Student: The target is a NUDIX domain-containing protein from Lactobacillales: MRARVIIYNPKLDSILLIHRKKNGRDYWVIPGGGAKNQETPTQTAIREIKEELDLDFVPQELSSIFEIAEEDEVQKVFLLKPI

The starting antibody Fv has heavy (HC) and light (LC) chains, each numbered sequentially: VH: QVQLQESGPGLVAPSQSLSITCTVSGFSLTDYILNWVRQPPGKGLEWLGMILRSGSAFYNSALKSRLSISKDNSKSQVFLKMNSLHTDDTARYYCARLEHQALAYWGQGTTVTVSS VL: DIVLTQSPASLSASVGETVTITCRASGNIDAFLAWYQQKQGKSPQLLVYYNEDLEDGVPSRFSGSGSGTQYSLKINSLQPDDFGSYYCQHNYEQITFGGGTKLEIK

In silico complex, binder last:
Amino acid sequence: MRARVIIYNPKLDSILLIHRKKNGRDYWVIPGGGAKNQETPTQTAIREIKEELDLDFVPQELSSIFEIAEEDEVQKVFLLKPI
Amino acid sequence: QVQLQESGPGLVAPSQSLSITCTVSGFSLTDYILNWVRQPPGKGLEWLGMILRSGSAFYNSALKSRLSISKDNSKSQVFLKMNSLHTDDTARYYCARLEHQALAYWGQGTTVTVSS
Amino acid sequence: DIVLTQSPASLSASVGETVTITCRASGNIDAFLAWYQQKQGKSPQLLVYYNEDLEDGVPSRFSGSGSGTQYSLKINSLQPDDFGSYYCQHNYEQITFGGGTKLEIK
């Protein structure tokens, strides 16, 4: 299971993306990542965003918007509520 | 410096409503999540609810029907209201600021006694 | 909801001893556990957040550990100022506290 967090900046009318360069590829991703053992999707989201962006938020600030079913993994997509 | 100060009525009759104000300084309520916690005499801590930066509130599920949390960002005040008081609601009431999934800054608390 | 069960409910120890307080969760939690100290007549004070990170100003003789459903607060070389009550806390759907552990110093 993987979690992704849409972080919207209303001043710029934009969402935050992470630029990755990996194995000769250049691409952009919504912040997030894979669950560690026994994490819920919400716990994964909080941990990954803290690691990637040094942002703290509580489970109550997330809204679940949709899921994407992949081959053998589910992507849980959240919206971080605006401040 | 970060400060939180609770102000409440002290003594309230059963069946009435409780209103407590938390006045904060050293930070903006638009940037931090505030929590209400109570402690009955000689007992443990009980979380009552929180108010998010956005103004949305969340409550302890056991007490939700009796609780209301709101704030006024321009006055740096957070409000707790509890309806239908019972003597078991006698406690010290705290407000606290959340950081790192934890309550890092606490007010000194205000004692509310529910008695006829 | 996650229920936090602390043990022991009370504990007596001498200055200089090492003590351990435990917190058991009713379901797995991912190191989002916090520990608080509350001295008689005072507000609670945060000691540890994220299971093992010390709040600024907390002596290094305090340490948090654990994983899954079992968590501990260890106090090395107990000092007179350490007596009081200790609480664990977790946040998921709501904030939940453990029942507390009273530490009395002989």

Tutor: All structures and binding outcomes here are predictions, with no measurements behind them.

Student: The first mutant is LC E55Y, at a CDR-L2 position with no steady target contact. What happens?

Tutor: Predicted affinity rises, making this the current lead. The tyrosine makes no steady contact either, but the backbones of HC H100 and LC A31 gain hydrogen bonds to target D56 and Q43, respectively. LC D30 also loses its close approach to the like-charged target E39. The benefit is probably indirect.

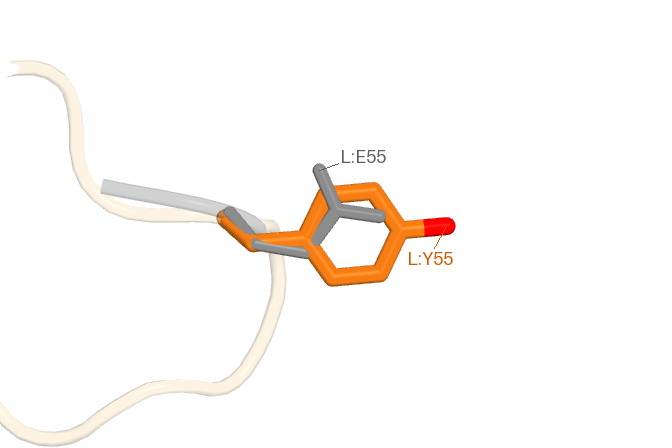
LC E55Y, with the old side chain in gray overlaid on the new pose, the new one in orange, and no target residue (blue elsewhere) near enough to draw. Only one of the repeated predictions is pictured each time, with dashes for its possible hydrogen bonds; the text counts only contacts that most of the models share.

Student: What about HC I33V with LC F32H? The isoleucine rests on target V58, the phenylalanine on target Q43 and I46.

Tutor: The pair comes out far behind in the prediction, with no reliable pose. Both substitutions may erode hydrophobic packing, but this mutant cannot separate them.

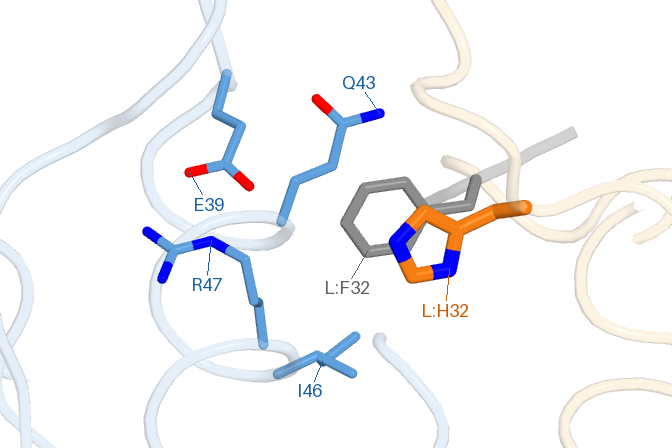
LC F32H with target E39, Q43, I46 and R47.

Student: HC Q101 touches target I46 and hydrogen-bonds to the backbone of target F57. How does Q101W fare?

Tutor: It is predicted to weaken binding sharply. No convincing complex emerges, perhaps because tryptophan is too bulky for this CDR-H3 site.

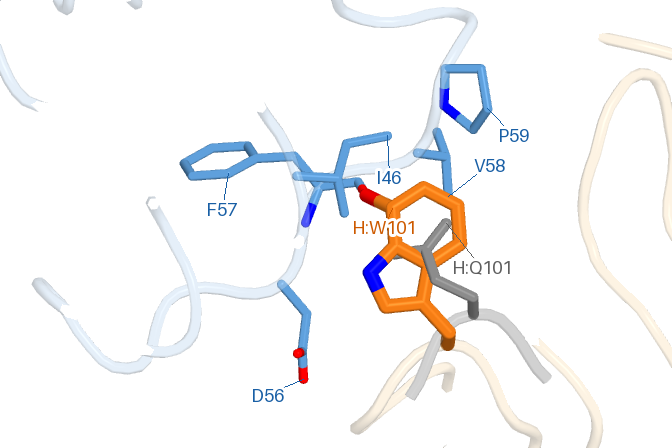
HC Q101W with target I46, D56, F57, V58 and P59.

Student: And HC R53A? The arginine forms a salt bridge with target E61, lies against L55 and I83, and hydrogen-bonds to the target's D56 backbone.

Tutor: Predicted affinity falls steeply, and the pose becomes uncertain. Alanine has neither the charge nor the reach for those interactions, which suggests that this arginine anchors CDR-H2.

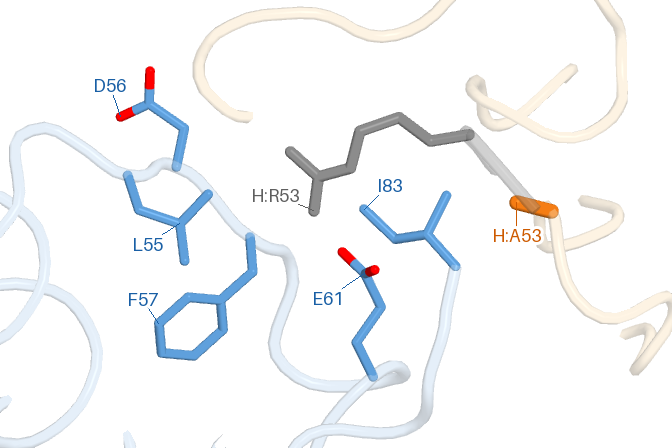
HC R53A with target L55, D56, F57, E61 and I83.

Student: Next come HC S54R and LC E93W. The serine touches target I83, and the glutamate's backbone hydrogen-bonds to target Q60.

Tutor: Together they are predicted to weaken binding greatly, and the antibody cannot be placed with confidence. Either large side chain could crowd the interface.

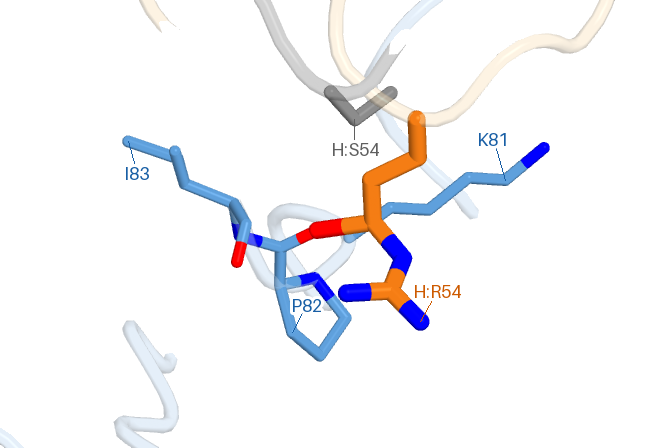
HC S54R with target K81, P82 and I83.

Student: LC N91 hydrogen-bonds to target Q60. What does N91T do?

Tutor: It comes out ahead in the prediction and joins LC E55Y in the current lead. Threonine has no steady target contact, but LC Y92 now packs against target T42 and Q43, and the backbone bond to Q43 passes from LC A31 to LC I29. HC R53 loses its bond to the target D56 backbone. Better seating of the light chain on the target's helix may outweigh the lost bonds.

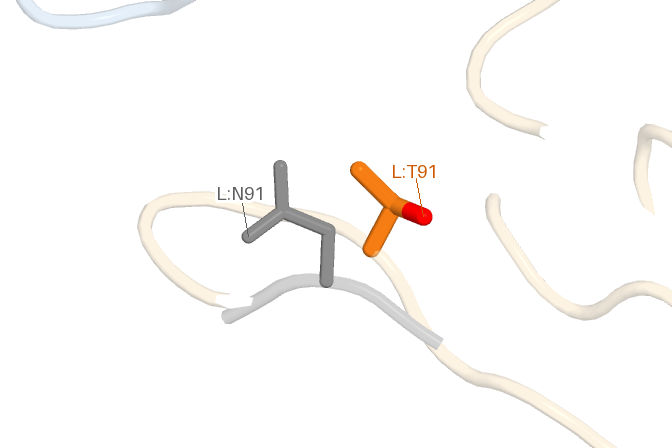
LC N91T, with the old binder overlaid on the new pose and no target residue near enough to draw.

Student: What of HC D31G with LC Q94G? Neither original residue contacts the target consistently.

Tutor: Predicted affinity is about unchanged, so the current lead stays. HC G31 grazes target L55 and LC G94 makes no steady contact, while LC I29 and E93 lose their backbone bonds to the target. Neither replaced side chain seems essential.

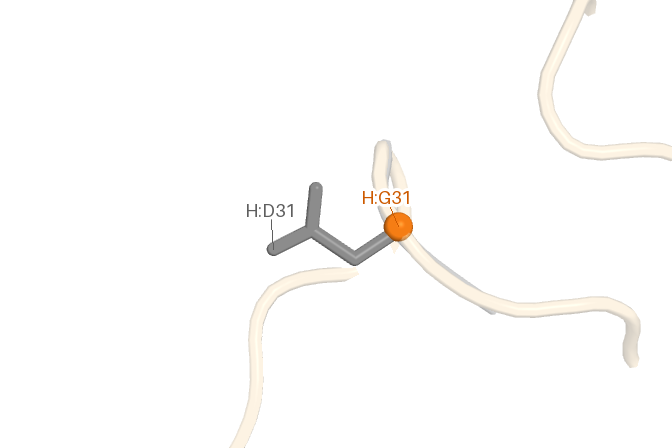
HC D31G, with no target residue near enough to draw.

Student: Now HC R53Q with LC F32L. The arginine meets target L55, E61 and I83, and the phenylalanine meets target Q43 and I46.

Tutor: This mutant lands far behind in the prediction. Glutamine bonds to the target D56 backbone but loses the salt bridge, and leucine keeps only I46. LC Y92 also leaves target T42 and Q43. New contacts elsewhere with target I83 and T40 apparently cannot compensate, though each substitution's share is unclear.

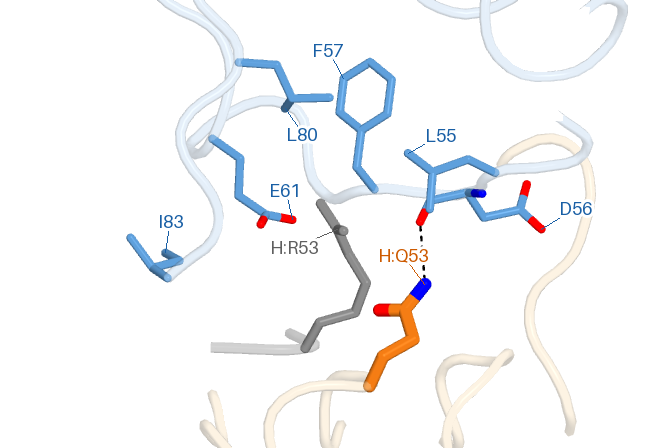
HC R53Q with target L55, D56, F57, E61, L80 and I83.

Student: And HC I33V alone? In the current lead, the isoleucine sits against target F57.

Tutor: Predicted affinity falls sharply, with no dependable pose. Valine is just one carbon shorter, so this CDR-H1 position seems to need a precise fit. That substitution could by itself account for the earlier result with LC F32H.

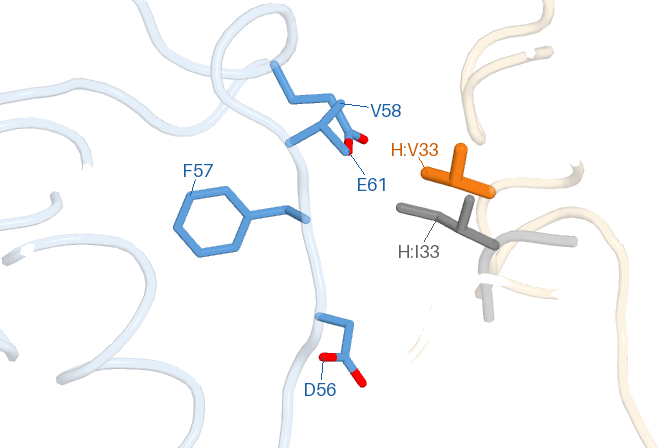
HC I33V with target D56, F57, V58 and E61.

Student: How about LC D30G with LC Y50T? The aspartate brushes target Q38, T40 and Q43, while the tyrosine lies against target R47.

Tutor: The pair is predicted to weaken binding. Glycine only grazes Q43, threonine has no steady contact, and several heavy-chain contacts shift. Aromatic rings pack well against arginine, so losing the tyrosine is a plausible cause, but it is not isolated.

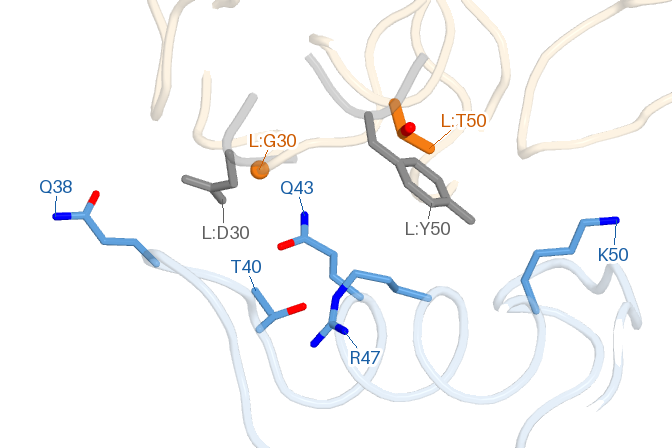
LC D30G and Y50T with target Q38, T40, Q43, R47 and K50.

Student: Next is HC S54A with HC Q101E. The serine skims target I83, and the glutamine contacts target I46 and the F57 backbone.

Tutor: Predicted affinity falls. Alanine packs against I83, and glutamate keeps I46 but loses the backbone bond. Both HC E101 and HC E99 now sit near target D56, so repulsion among acidic side chains may be responsible.

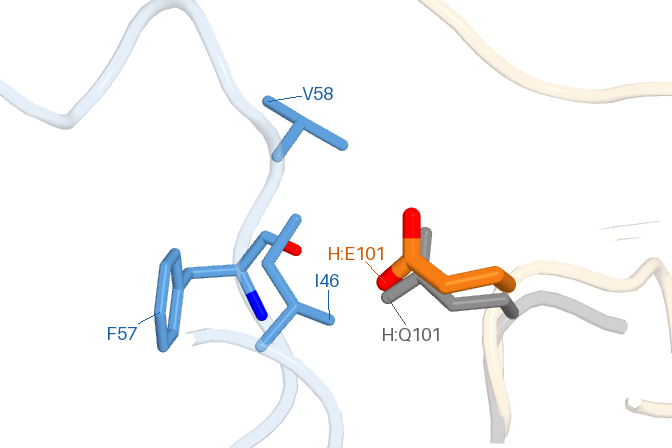
HC Q101E with target I46, F57 and V58.

Student: What about HC S56D with HC F58L? The serine has no steady contact, and the phenylalanine rests on target Q60.

Tutor: They are predicted to strengthen binding, and both enter the current lead. HC D56 forms a salt bridge with target K81, and leucine preserves the Q60 contact, although LC E93 loses its packing against target P59 and Q60. The new charge pair is the likeliest benefit, but leucine may contribute.

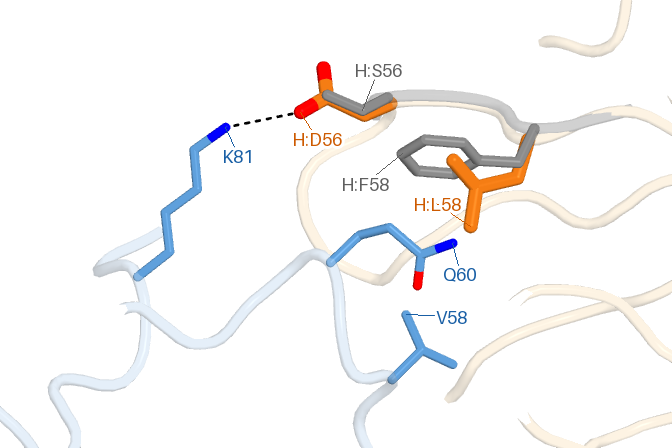
HC F58L and S56D with target V58, Q60 and K81.

Student: And HC T30A with HC Q101T? The original threonine skims target I83, while the glutamine still meets target I46 and the F57 backbone.

Tutor: The mutant comes out level in the prediction and is not kept. HC A30 has no steady contact, and HC T101 only brushes target I46 and D56. The glutamine's hydrogen bond appears dispensable.

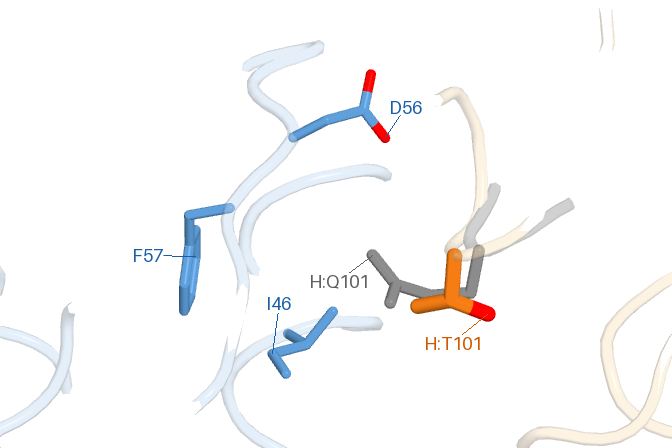
HC Q101T with target I46, D56 and F57.

Student: How do HC I33W and HC S54Y fare together? The isoleucine packs against target F57, and the serine lightly touches target I83.

Tutor: Predicted affinity drops a long way, and no trustworthy pose remains. Tryptophan may overfill the isoleucine's site, though the tyrosine could also interfere.

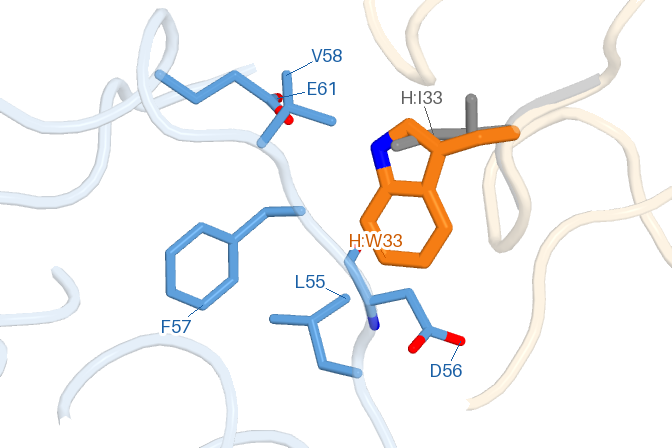
HC I33W overlaid on the earlier design's pose, with target L55, D56, F57, V58 and E61.

Student: What does HC Q101T do alone, given the glutamine's contacts with target I46 and F57?

Tutor: Predicted binding hardly changes, and the current lead keeps glutamine. Threonine again just brushes target I46 and D56. This suggests that the tryptophan and glutamate mutants suffer from something beyond a lost hydrogen bond, such as bulk or charge.

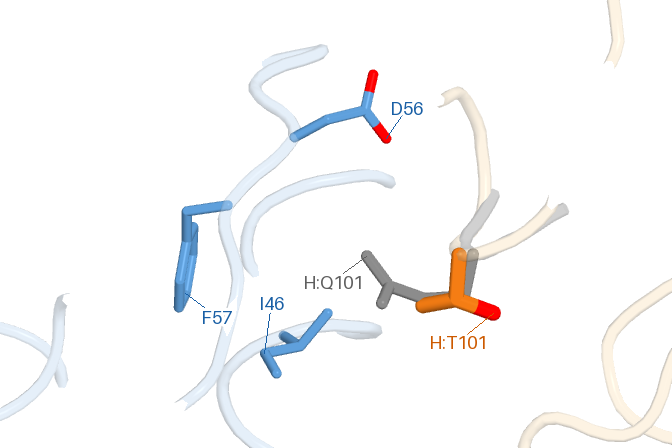
HC Q101T beside target I46, D56 and F57.

Student: HC D56 has the salt bridge to target K81. What happens with HC D56N?

Tutor: It comes out behind in the prediction. Asparagine is similar in size but neutral, and makes no steady contact, which points to the negative charge as the useful feature.

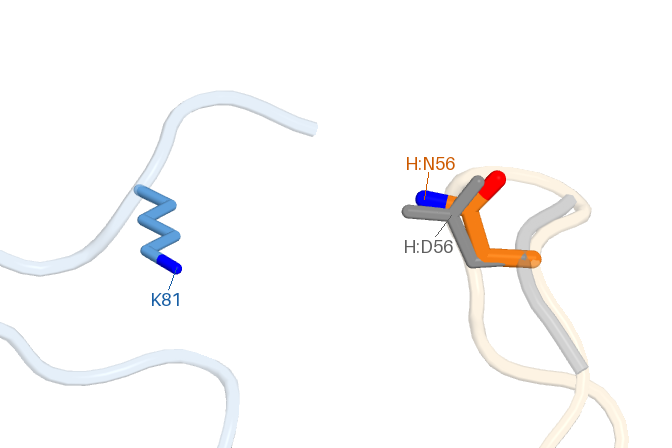
HC D56N with target K81.

Student: And HC I33R with LC F32L? The old residues touch target F57 and target Q43 and I46, respectively.

Tutor: This pair is predicted to weaken binding severely, leaving no credible pose. Burying a long, charged side chain at a hydrophobic contact is probably costly, and losing the aromatic ring may add to that.

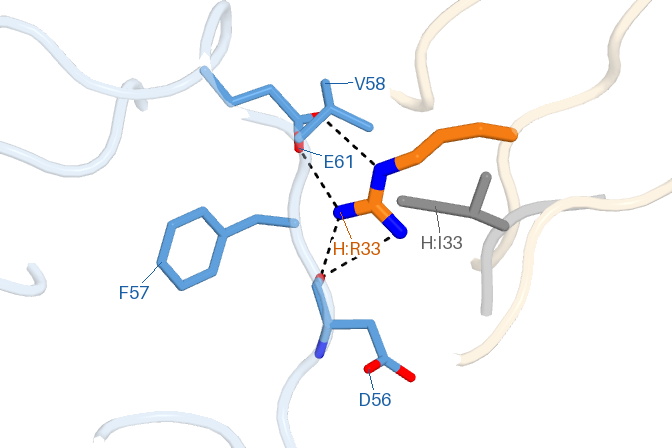
HC I33R with target D56, F57, V58 and E61.

Student: What about HC D56N with LC E93D? The aspartate pairs with target K81, and the glutamate's backbone bonds to target Q60.

Tutor: Predicted affinity falls. LC D93 keeps the backbone bond and HC S54 gains packing against target I83, but the K81 salt bridge disappears. That loss probably explains the result, as with HC D56N alone.

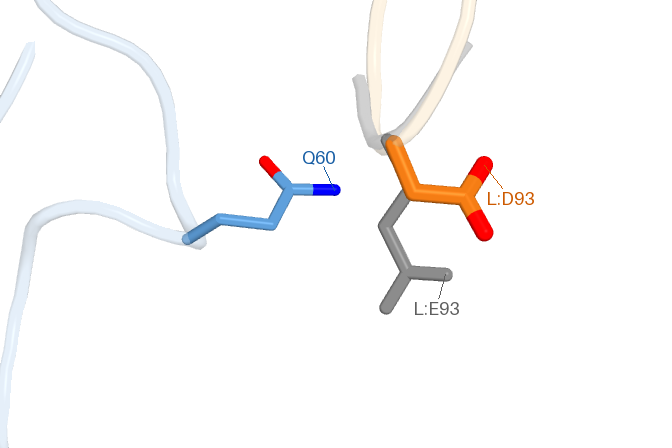
LC E93D with target Q60.

Student: Which design is best overall?

Tutor: The one carrying LC E55Y, LC N91T, HC S56D and HC F58L: VH: QVQLQESGPGLVAPSQSLSITCTVSGFSLTDYILNWVRQPPGKGLEWLGMILRSGDALYNSALKSRLSISKDNSKSQVFLKMNSLHTDDTARYYCARLEHQALAYWGQGTTVTVSS VL: DIVLTQSPASLSASVGETVTITCRASGNIDAFLAWYQQKQGKSPQLLVYYNEDLYDGVPSRFSGSGSGTQYSLKINSLQPDDFGSYYCQHTYEQITFGGGTKLEIK

It comes out far ahead of the start in the prediction, with moderate confidence in its modelled interface.

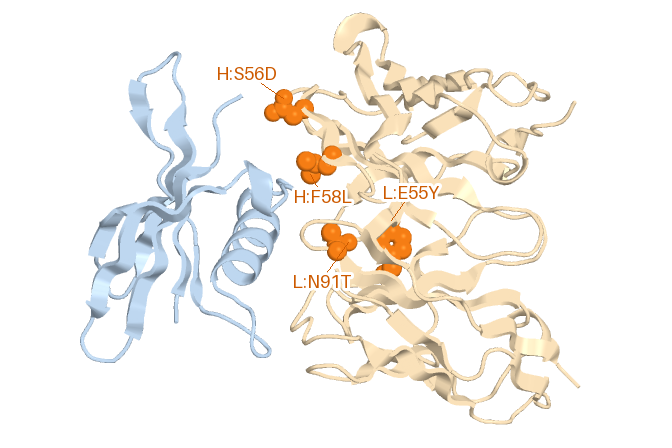
The final complex, with the target pale blue, the binder pale orange and the substituted side chains as orange spheres.

Student: So what does this target want from a binder?

Tutor: The predictions favor closely fitted hydrophobic packing supported by complementary charges. On the heavy chain, that means isoleucine at 33 against target F57, arginine at 53 reaching target E61, L55 and I83, and aspartate at 56 facing target K81. Leucine serves at HC 58 against target Q60, and HC 101 accepts glutamine or threonine.

On the light chain, they favor aromatic residues at 32, 50 and 92 along the target helix bearing T42, Q43, I46 and R47, although no single substitution isolates those rings. Tyrosine at LC 55 and threonine at LC 91 seem to help indirectly.

They disfavor shortening HC I33, removing the HC R53 side chain, neutralizing HC D56 and placing tryptophan at HC 101. On the weaker evidence of paired substitutions, they also argue against bulky residues at HC 33 or 54, and against an acidic residue at HC 101 beside target D56.